# Side-chain edits in a minibinder against a spermine/spermidine acetyltransferase

The target was a spermine/spermidine acetyltransferase from Rhodobacterales.

Target sequence: MPISLRPVSPEDFDLVCHIQVEADQILFSGTVAQAFAANEEGVDFHAILDQDRPVGFFKLDWLFHQQYGFAQANELGLRAFMIDRRHQGKGVATAAVRTLKSYIPGLYPSHKAVVLTVNMQNVPAIRCYKAGGFVDTGDIYPHGMAGPQHIMRLDL

Starting binder, 69 residues: MKTKKELEKEEKKEATAVILYDTYSEIDDGLRKIMNNPKVSKEIKKAAEELHPKVMEVYWKHFELIKKM

Predicted complex (target, then binder):
């Protein structure tokens, strides 16, 4: 199962618009449509491909340190990580996370790490990030939208 | 195969989750802009810091309601 990652420009909504998570997952990640509508400064969009099929979406936020005091300027935020519900439970998410370390440096050569927060109740996501190489820093971000979050880091 | 009733229930659940996420993420963003702006007084920042967890607690209660739909 060859998983690859690629950039998505703000003009390429059609490439990823079909990626939908379950309703209760929306409360953690939002939707692809919301990401494009928000058009956040300092946020780049990326797709997860199963062979040539777009099956997932995520944000890399290079202004993450401006919103979160635990992050450094040379750390990217991983946000809005989604696998289309029709492709979940098949190891796609873990494979995508494992690919980040080889994918990111070519696009973001000055960044030393990827940082994320994950709700403490989101056990499947925590397991996925750990299996993909993220390390729990032991620090807690207490003000997550859905409650306290673990802060996790992947060194590049 | 899903019935018409099941499809309508799923659509309502999804639409509710979308509206809640969009609304509360805008509030979250707005409060963070206040808290992180160096030109904003300490008093106004403190008020935003006190309000933020109260608003997010309400958001979390919606998560529980969505799970029950």
């Amino acid at each position: 199962m060859p998983i690859s990652l690629r950039p998505v420009s703000p003009e390429d909504f059609d490439l990823v618009c079909h990626i939908q998570v379950e309703a209760d997952q929306i409360l953690f990640s939002g939707t692809v449509a919301q990401a494009f509508a928000a058009n956040e400064e300092g946020v780049d969009f990326h797709a997860i491909l199963d062979q040539d099929r777009p099956v997932g979406f995520f944000k890399l936020d290079w202004l993450f340190h401006q919103q979160y005091g635990f992050a450094q300027a040379n750390e990217l935020g991983l946000r809005a990580f989604m696998i289309d519900r029709r492709h979940q439970g098949k190891g796609v998410a873990t494979a995508a996370v494992r690919t980040l370390k080889s994918y990111i440096p070519g696009l973001y050569p000055s960044h030393k790490a990827v940082v994320l927060t994950v709700n403490m109740q989101n056990v499947p996501a925590i397991r996925c990030y750990k299996a993909g190489g993220f390390v729990d820093t032991g620090d807690i971000y207490p003000h997550g939208m859905a409650g306290p979050q673990h802060i996790m880091r992947l060194d590049l | 195969m899903k019935t018409k009733k099941e499809l309508e229930k799923e659509e309502k659940k999804e639409a509710t989750a979308v509206i809640l996420y969009d609304t509360y993420s805008e509030i979250d963003d707005g409060l963070r802009k206040i808290m992180n702006n160096p030109k904003v007084s300490k008093e106004i920042k403190k008020a935003a810091e006190e309000l933020h967890p109260k608003v997010m607690e309400v958001y979390w209660k919606h998560f529980e309601l969505i799970k029950k739909m």

The site included a helical patch around target A23, I26, L27 and F28, and a target loop spanning Y141 to G147. Initially, binder A17 and Y21 on helix 1 and Y59, F63 and I66 on helix 2 surrounded target L27, while binder Y21, S25, D28, M56 and Y59 met target M145.

All structures and effects described here were predicted, and none was measured. Each mutant was compared with its parent, the best design up to that point.

## E14F, R32F and Y59F

With E14F, R32F and Y59F in place, predicted binding was weaker than for the parent. Binder F14 gained packing against target Q20, A23 and I26, but F32 lost the arginine's contact with target Y68. Binder F59, lacking a hydroxyl, could no longer hydrogen-bond to the target L27 backbone. Either loss may have outweighed the gain.

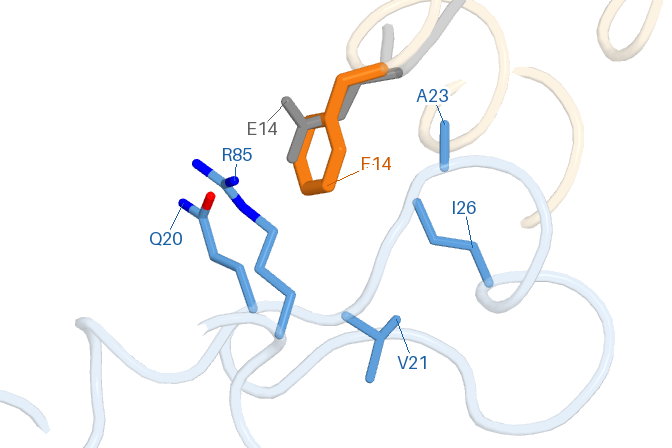
E14F near target Q20, A23 and I26, with the old side chain gray, the new one orange and target residues blue. In every panel, a dashed line is a polar contact in that particular model; some don't hold up in repeat predictions, and the text doesn't count them.

## Y21L

Carrying Y21L, the modelled complex appeared far less stable. The tyrosine had reached across target I26, L27, S29, G30, Q34 and M145, and the mutant could not be placed reliably. Leucine was probably too small to replace a ring bridging patch and loop.

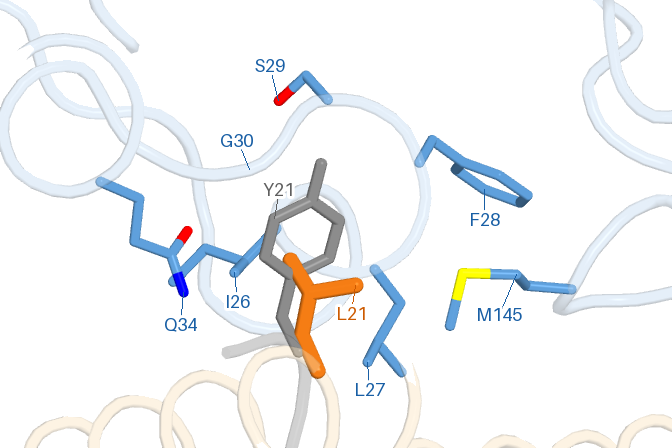
Y21L among target I26, L27, Q34 and M145.

## D22E, Y24E and S25E

With D22E, Y24E and S25E on helix 1, the binder's predicted hold loosened. Binder S25 had rested on target M145, whereas D22 and Y24 made only marginal contact. No dependable binding mode emerged, though clustered carboxylates may have been repelled by target E40.

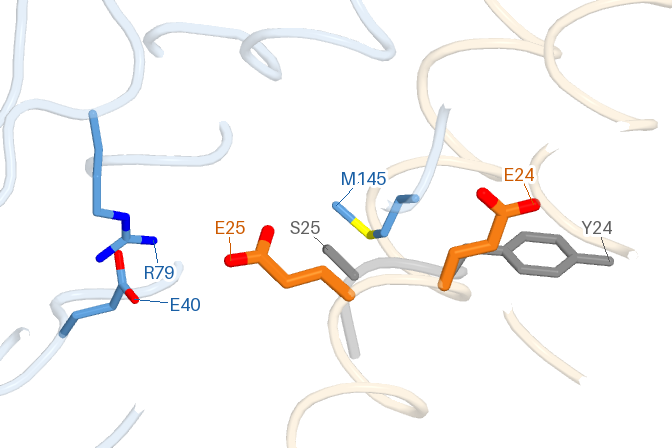
S25E and Y24E with target E40, R79 and M145.

## K67M

K67M left computed affinity essentially unchanged. Near the end of helix 2, the lysine had no lasting partner, and methionine only grazed target D24.

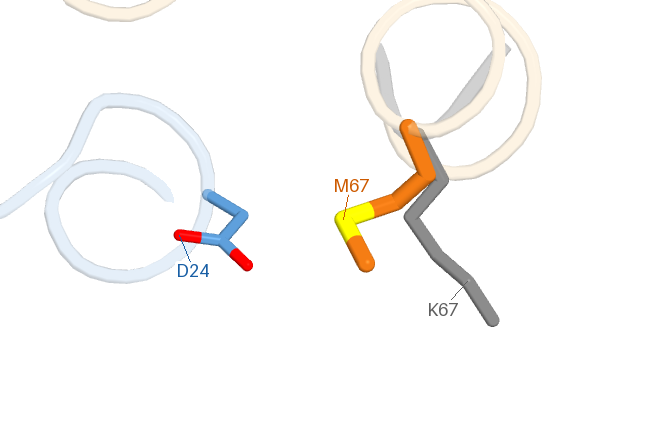
K67M beside target D24.

## D22F

Judged against the parent, D22F conferred no appreciable change in predicted binding. Both side chains merely brushed target Q34, and binder Y21 lost its packing on that residue without evident cost.

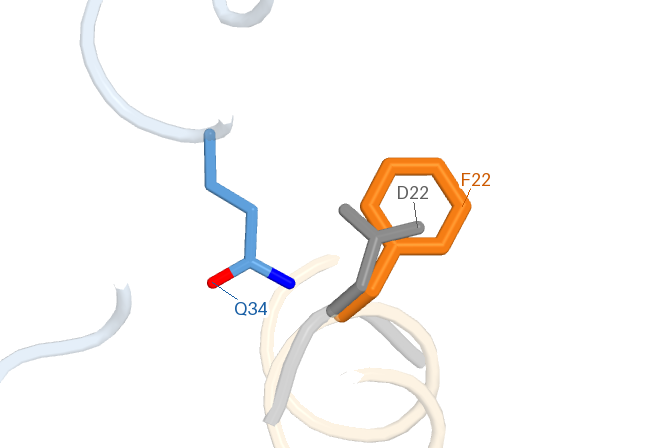
D22F beside target Q34.

## V18I, P53S and K67M

With V18I, P53S and K67M in place, predicted binding was stronger. Binder I18, one carbon larger than valine, turned glancing contacts with target I26 and T31 into packing. Binder M67 now lay against target D24, while position 53 had no steady contact before or after. The added packing may have helped, and all three edits were carried forward.

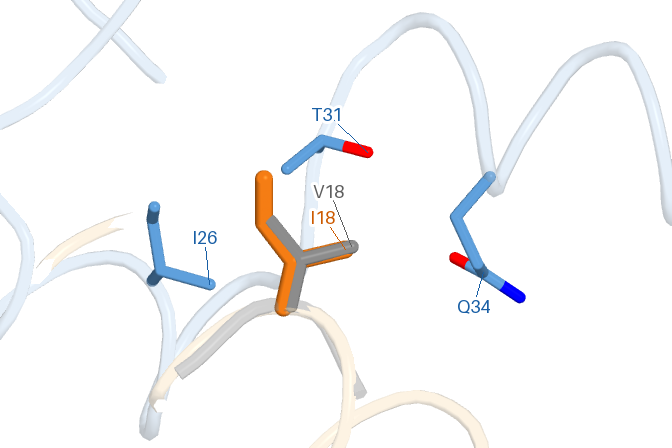
V18I with target I26, T31 and Q34.

## Y21W

Carrying Y21W, the modelled complex appeared about as stable as the parent. The indole kept the tyrosine's contacts and added target F28 and M145. Alongside Y21L, this suggested that the position needed a broad aromatic face but gained little from further bulk. Tyrosine was retained.

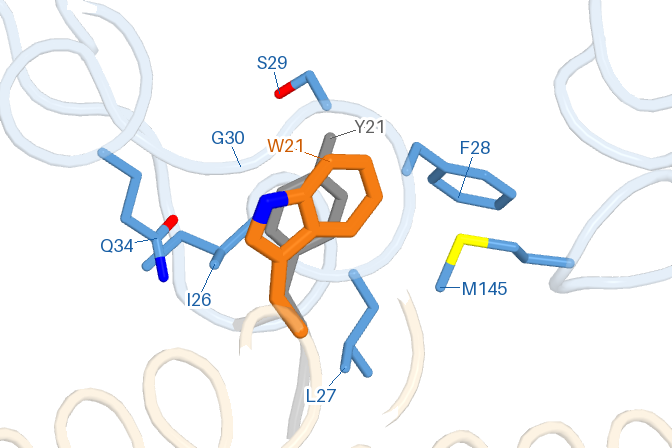
Y21W among target L27, F28, Q34 and M145.

## D22S, R32N and F63M

With D22S, R32N and F63M, the computed hold on the target loosened. Binder S22 remained peripheral, the shorter N32 lost target Y68, and M63 exchanged target D24 for A146 while keeping target L27 and F28. Losing the arginine's reach or the rigid phenyl ring could explain the decline.

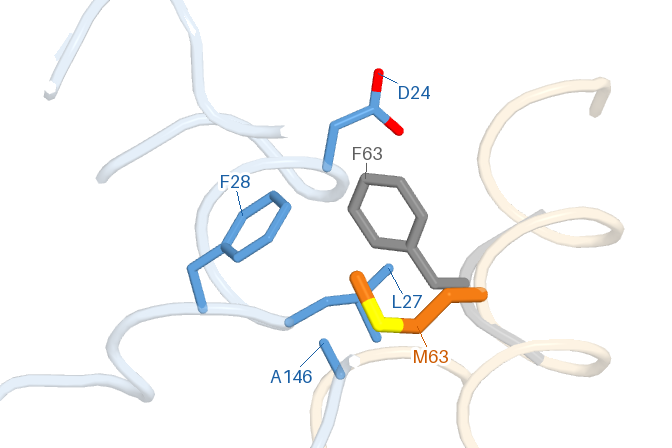
F63M with target D24, L27, F28 and A146.

## I66V

I66V kept predicted affinity about level and was not adopted here. Valine still reached target L27, so the extra carbon seemed dispensable. Elsewhere, gains including a hydrogen bond from binder R32 to target Y141 accompanied lost packing between binder M35 and target H143.

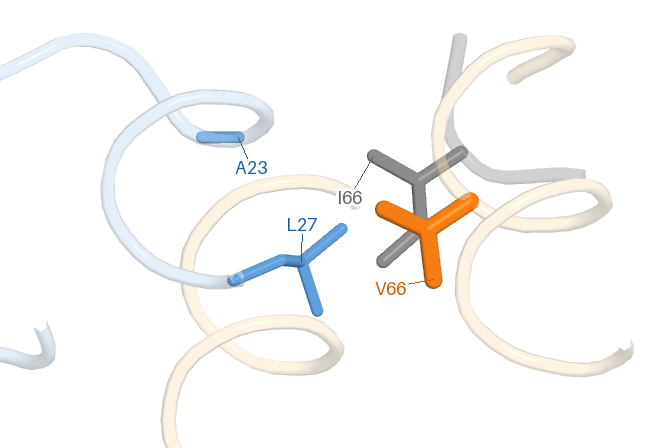
I66V near target A23 and L27.

## A17L, S25E and F63K

Relative to the parent, A17L, S25E and F63K conferred greatly diminished predicted binding, and no trustworthy complex was obtained. Binder A17 had nestled against target A23, I26 and L27, binder S25 against target M145, and binder F63 against target D24, L27 and F28. Crowding at position 17 and charges on nonpolar surfaces were plausible but inseparable causes.

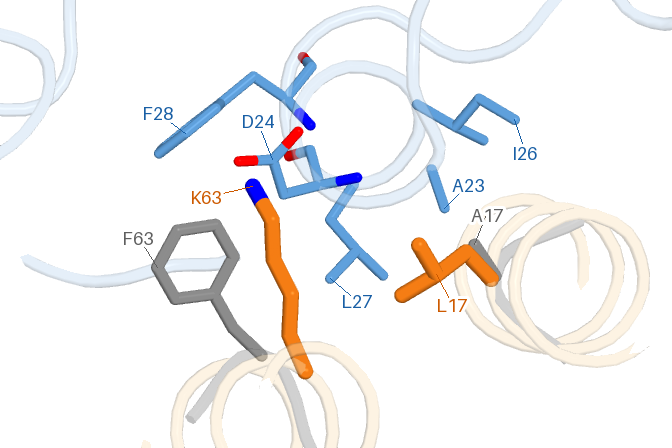
F63K and A17L laid onto the earlier design's pose, with target A23, I26, L27 and F28.

## I18A, S25M and Y59I

With I18A, S25M and Y59I in place, modelled binding was weaker. Binder A18 gave up packing on target I26 and T31, although its backbone hydrogen-bonded to target Q34. Binder M25 lost target M145, and I59 lost both packing and the hydrogen bond at target L27. Binder A17 also parted from target L27, whose poorer coverage probably contributed.

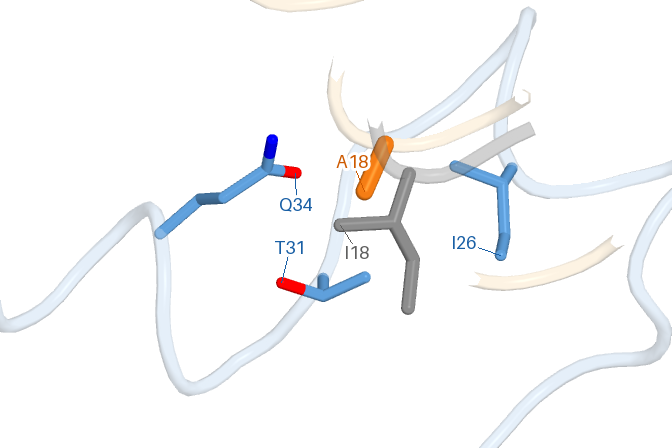
I18A with target I26, T31 and Q34.

## I18V

Carrying the reversion I18V, the computed complex appeared about as stable as the parent. Valine kept target I26, lost target T31 and made a backbone hydrogen bond to target Q34. Thus neither V18I nor K67M alone evidently explained the earlier gain. The parent kept I18.

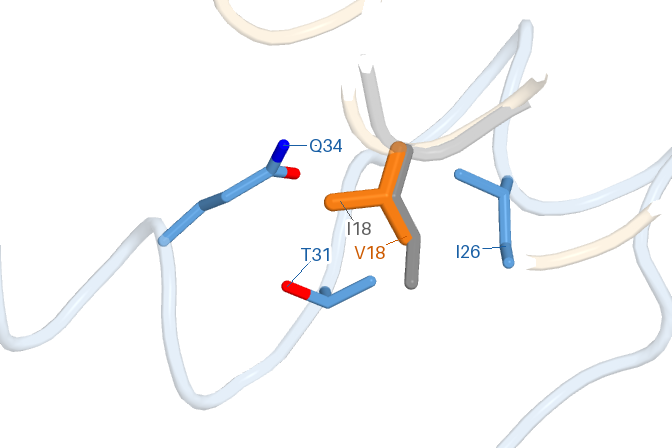
I18V with target I26, T31 and Q34.

## Y24F, M56S and I66V

With Y24F, M56S and I66V, the predicted hold tightened greatly. On helix 2, binder M56 had leaned on target M145, whereas S56 hydrogen-bonded to the backbone of target G144, M145 and G147. Binder H52 and R32 gained hydrogen bonds to the target H143 backbone and target Y141, respectively. Contacts at binder positions 24 and 66 were unchanged, so a small hydroxyl fitting the loop was the likeliest explanation, although M56S was not tested alone. All three edits entered the parent.

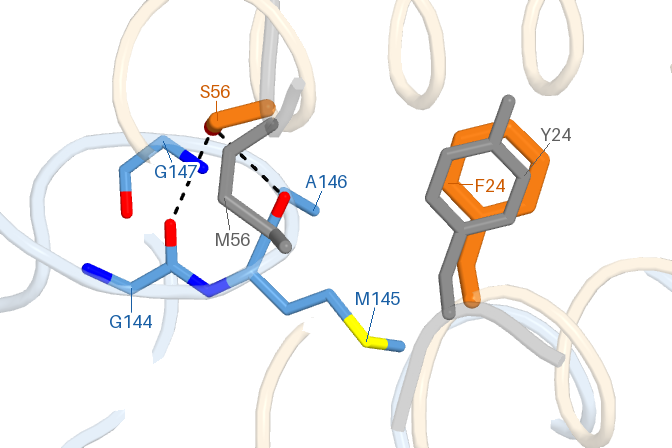
M56S and Y24F with target G144, M145, A146 and G147.

## A17I, S56Y and F63H

A17I, S56Y and F63H sharply lowered expected affinity, leaving the binder's placement uncertain. Tyrosine probably could not fit where binder S56 had bonded to the loop. Binder I17 may have crowded the helical patch, and H63 offered a more polar ring to target L27 and F28.

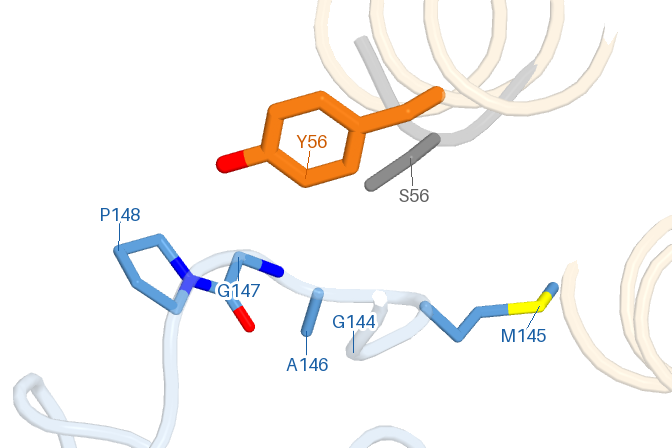
S56Y with target G144 through P148.

## S25W

Judged against the parent, S25W conferred improved predicted binding and was carried forward. Serine had touched target M145, whereas tryptophan lay across target Q34, A38 and E40. Binder D22 and N36 also gained packing on target Q34 and Q67, respectively. The wider footprint apparently outweighed binder D29 approaching the like-charged target E40 and binder F63 losing target D24.

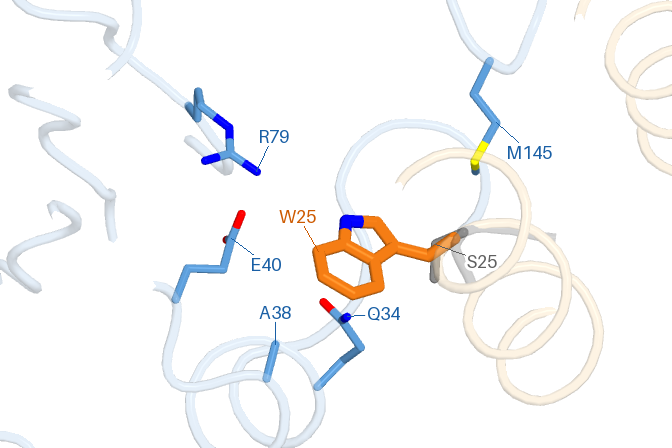
S25W with target Q34, A38, E40 and M145.

## D28I

With D28I in place, computed binding was weaker. Both side chains contacted target M145, but binder R32, one helical turn away, lost its packing on target Q67 and Y68 and its hydrogen bond to target Y141. The aspartate may have positioned that arginine. A new hydrogen bond from binder Y21 to the target S29 backbone did not compensate.

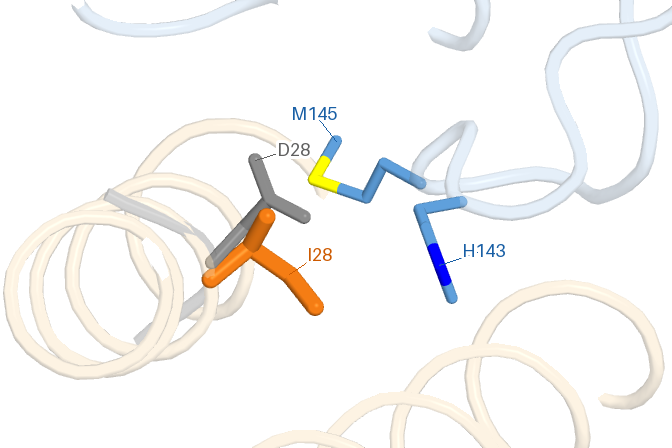
D28I near target H143 and M145.

## I19L, S56M and F63L

Carrying I19L, S56M and F63L, the modelled complex appeared less stable. Binder position 19 stayed off the interface, and L63 still met target L27 and F28. Binder M56 traded the serine's hydrogen bonds for packing on target M145, while binder R32 and H52 lost their bonds to the target H143 backbone. This again implicated position 56 without isolating it.

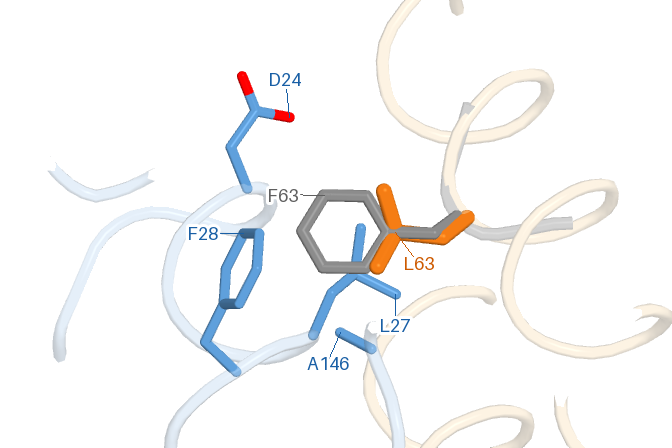
F63L with target D24, L27, F28 and A146.

## V18I, Y24F, S25W, P53S, M56S, I66V and K67M together

The best design carried these seven edits and was predicted to bind far better than the starting binder.

Final sequence: MKTKKELEKEEKKEATAIILYDTFWEIDDGLRKIMNNPKVSKEIKKAAEELHSKVSEVYWKHFELVMKM

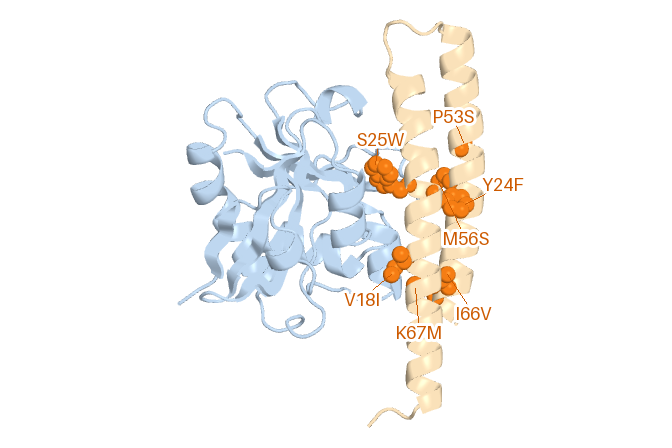
The final complex, with the target pale blue, the binder pale orange and side chains differing from the start as orange spheres.

Around target L27, the predictions favored a broad aromatic, tyrosine or tryptophan, at binder position 21. Evidence from combined edits also supported keeping the binder's small A17, hydrogen-bonding Y59 and nonpolar F63. At the target loop, they favored serine at binder position 56 to engage the backbone, with binder D28 and R32 kept together. Tryptophan at binder position 25 usefully extended the interface toward target A38, while positions 18 and 66 accepted valine or isoleucine.

The predictions disfavored leucine at binder position 21 and isoleucine at 28. Less directly, since those edits came in groups, they argued against bulk at 17 or 56, glutamate at 25 and lysine at 63.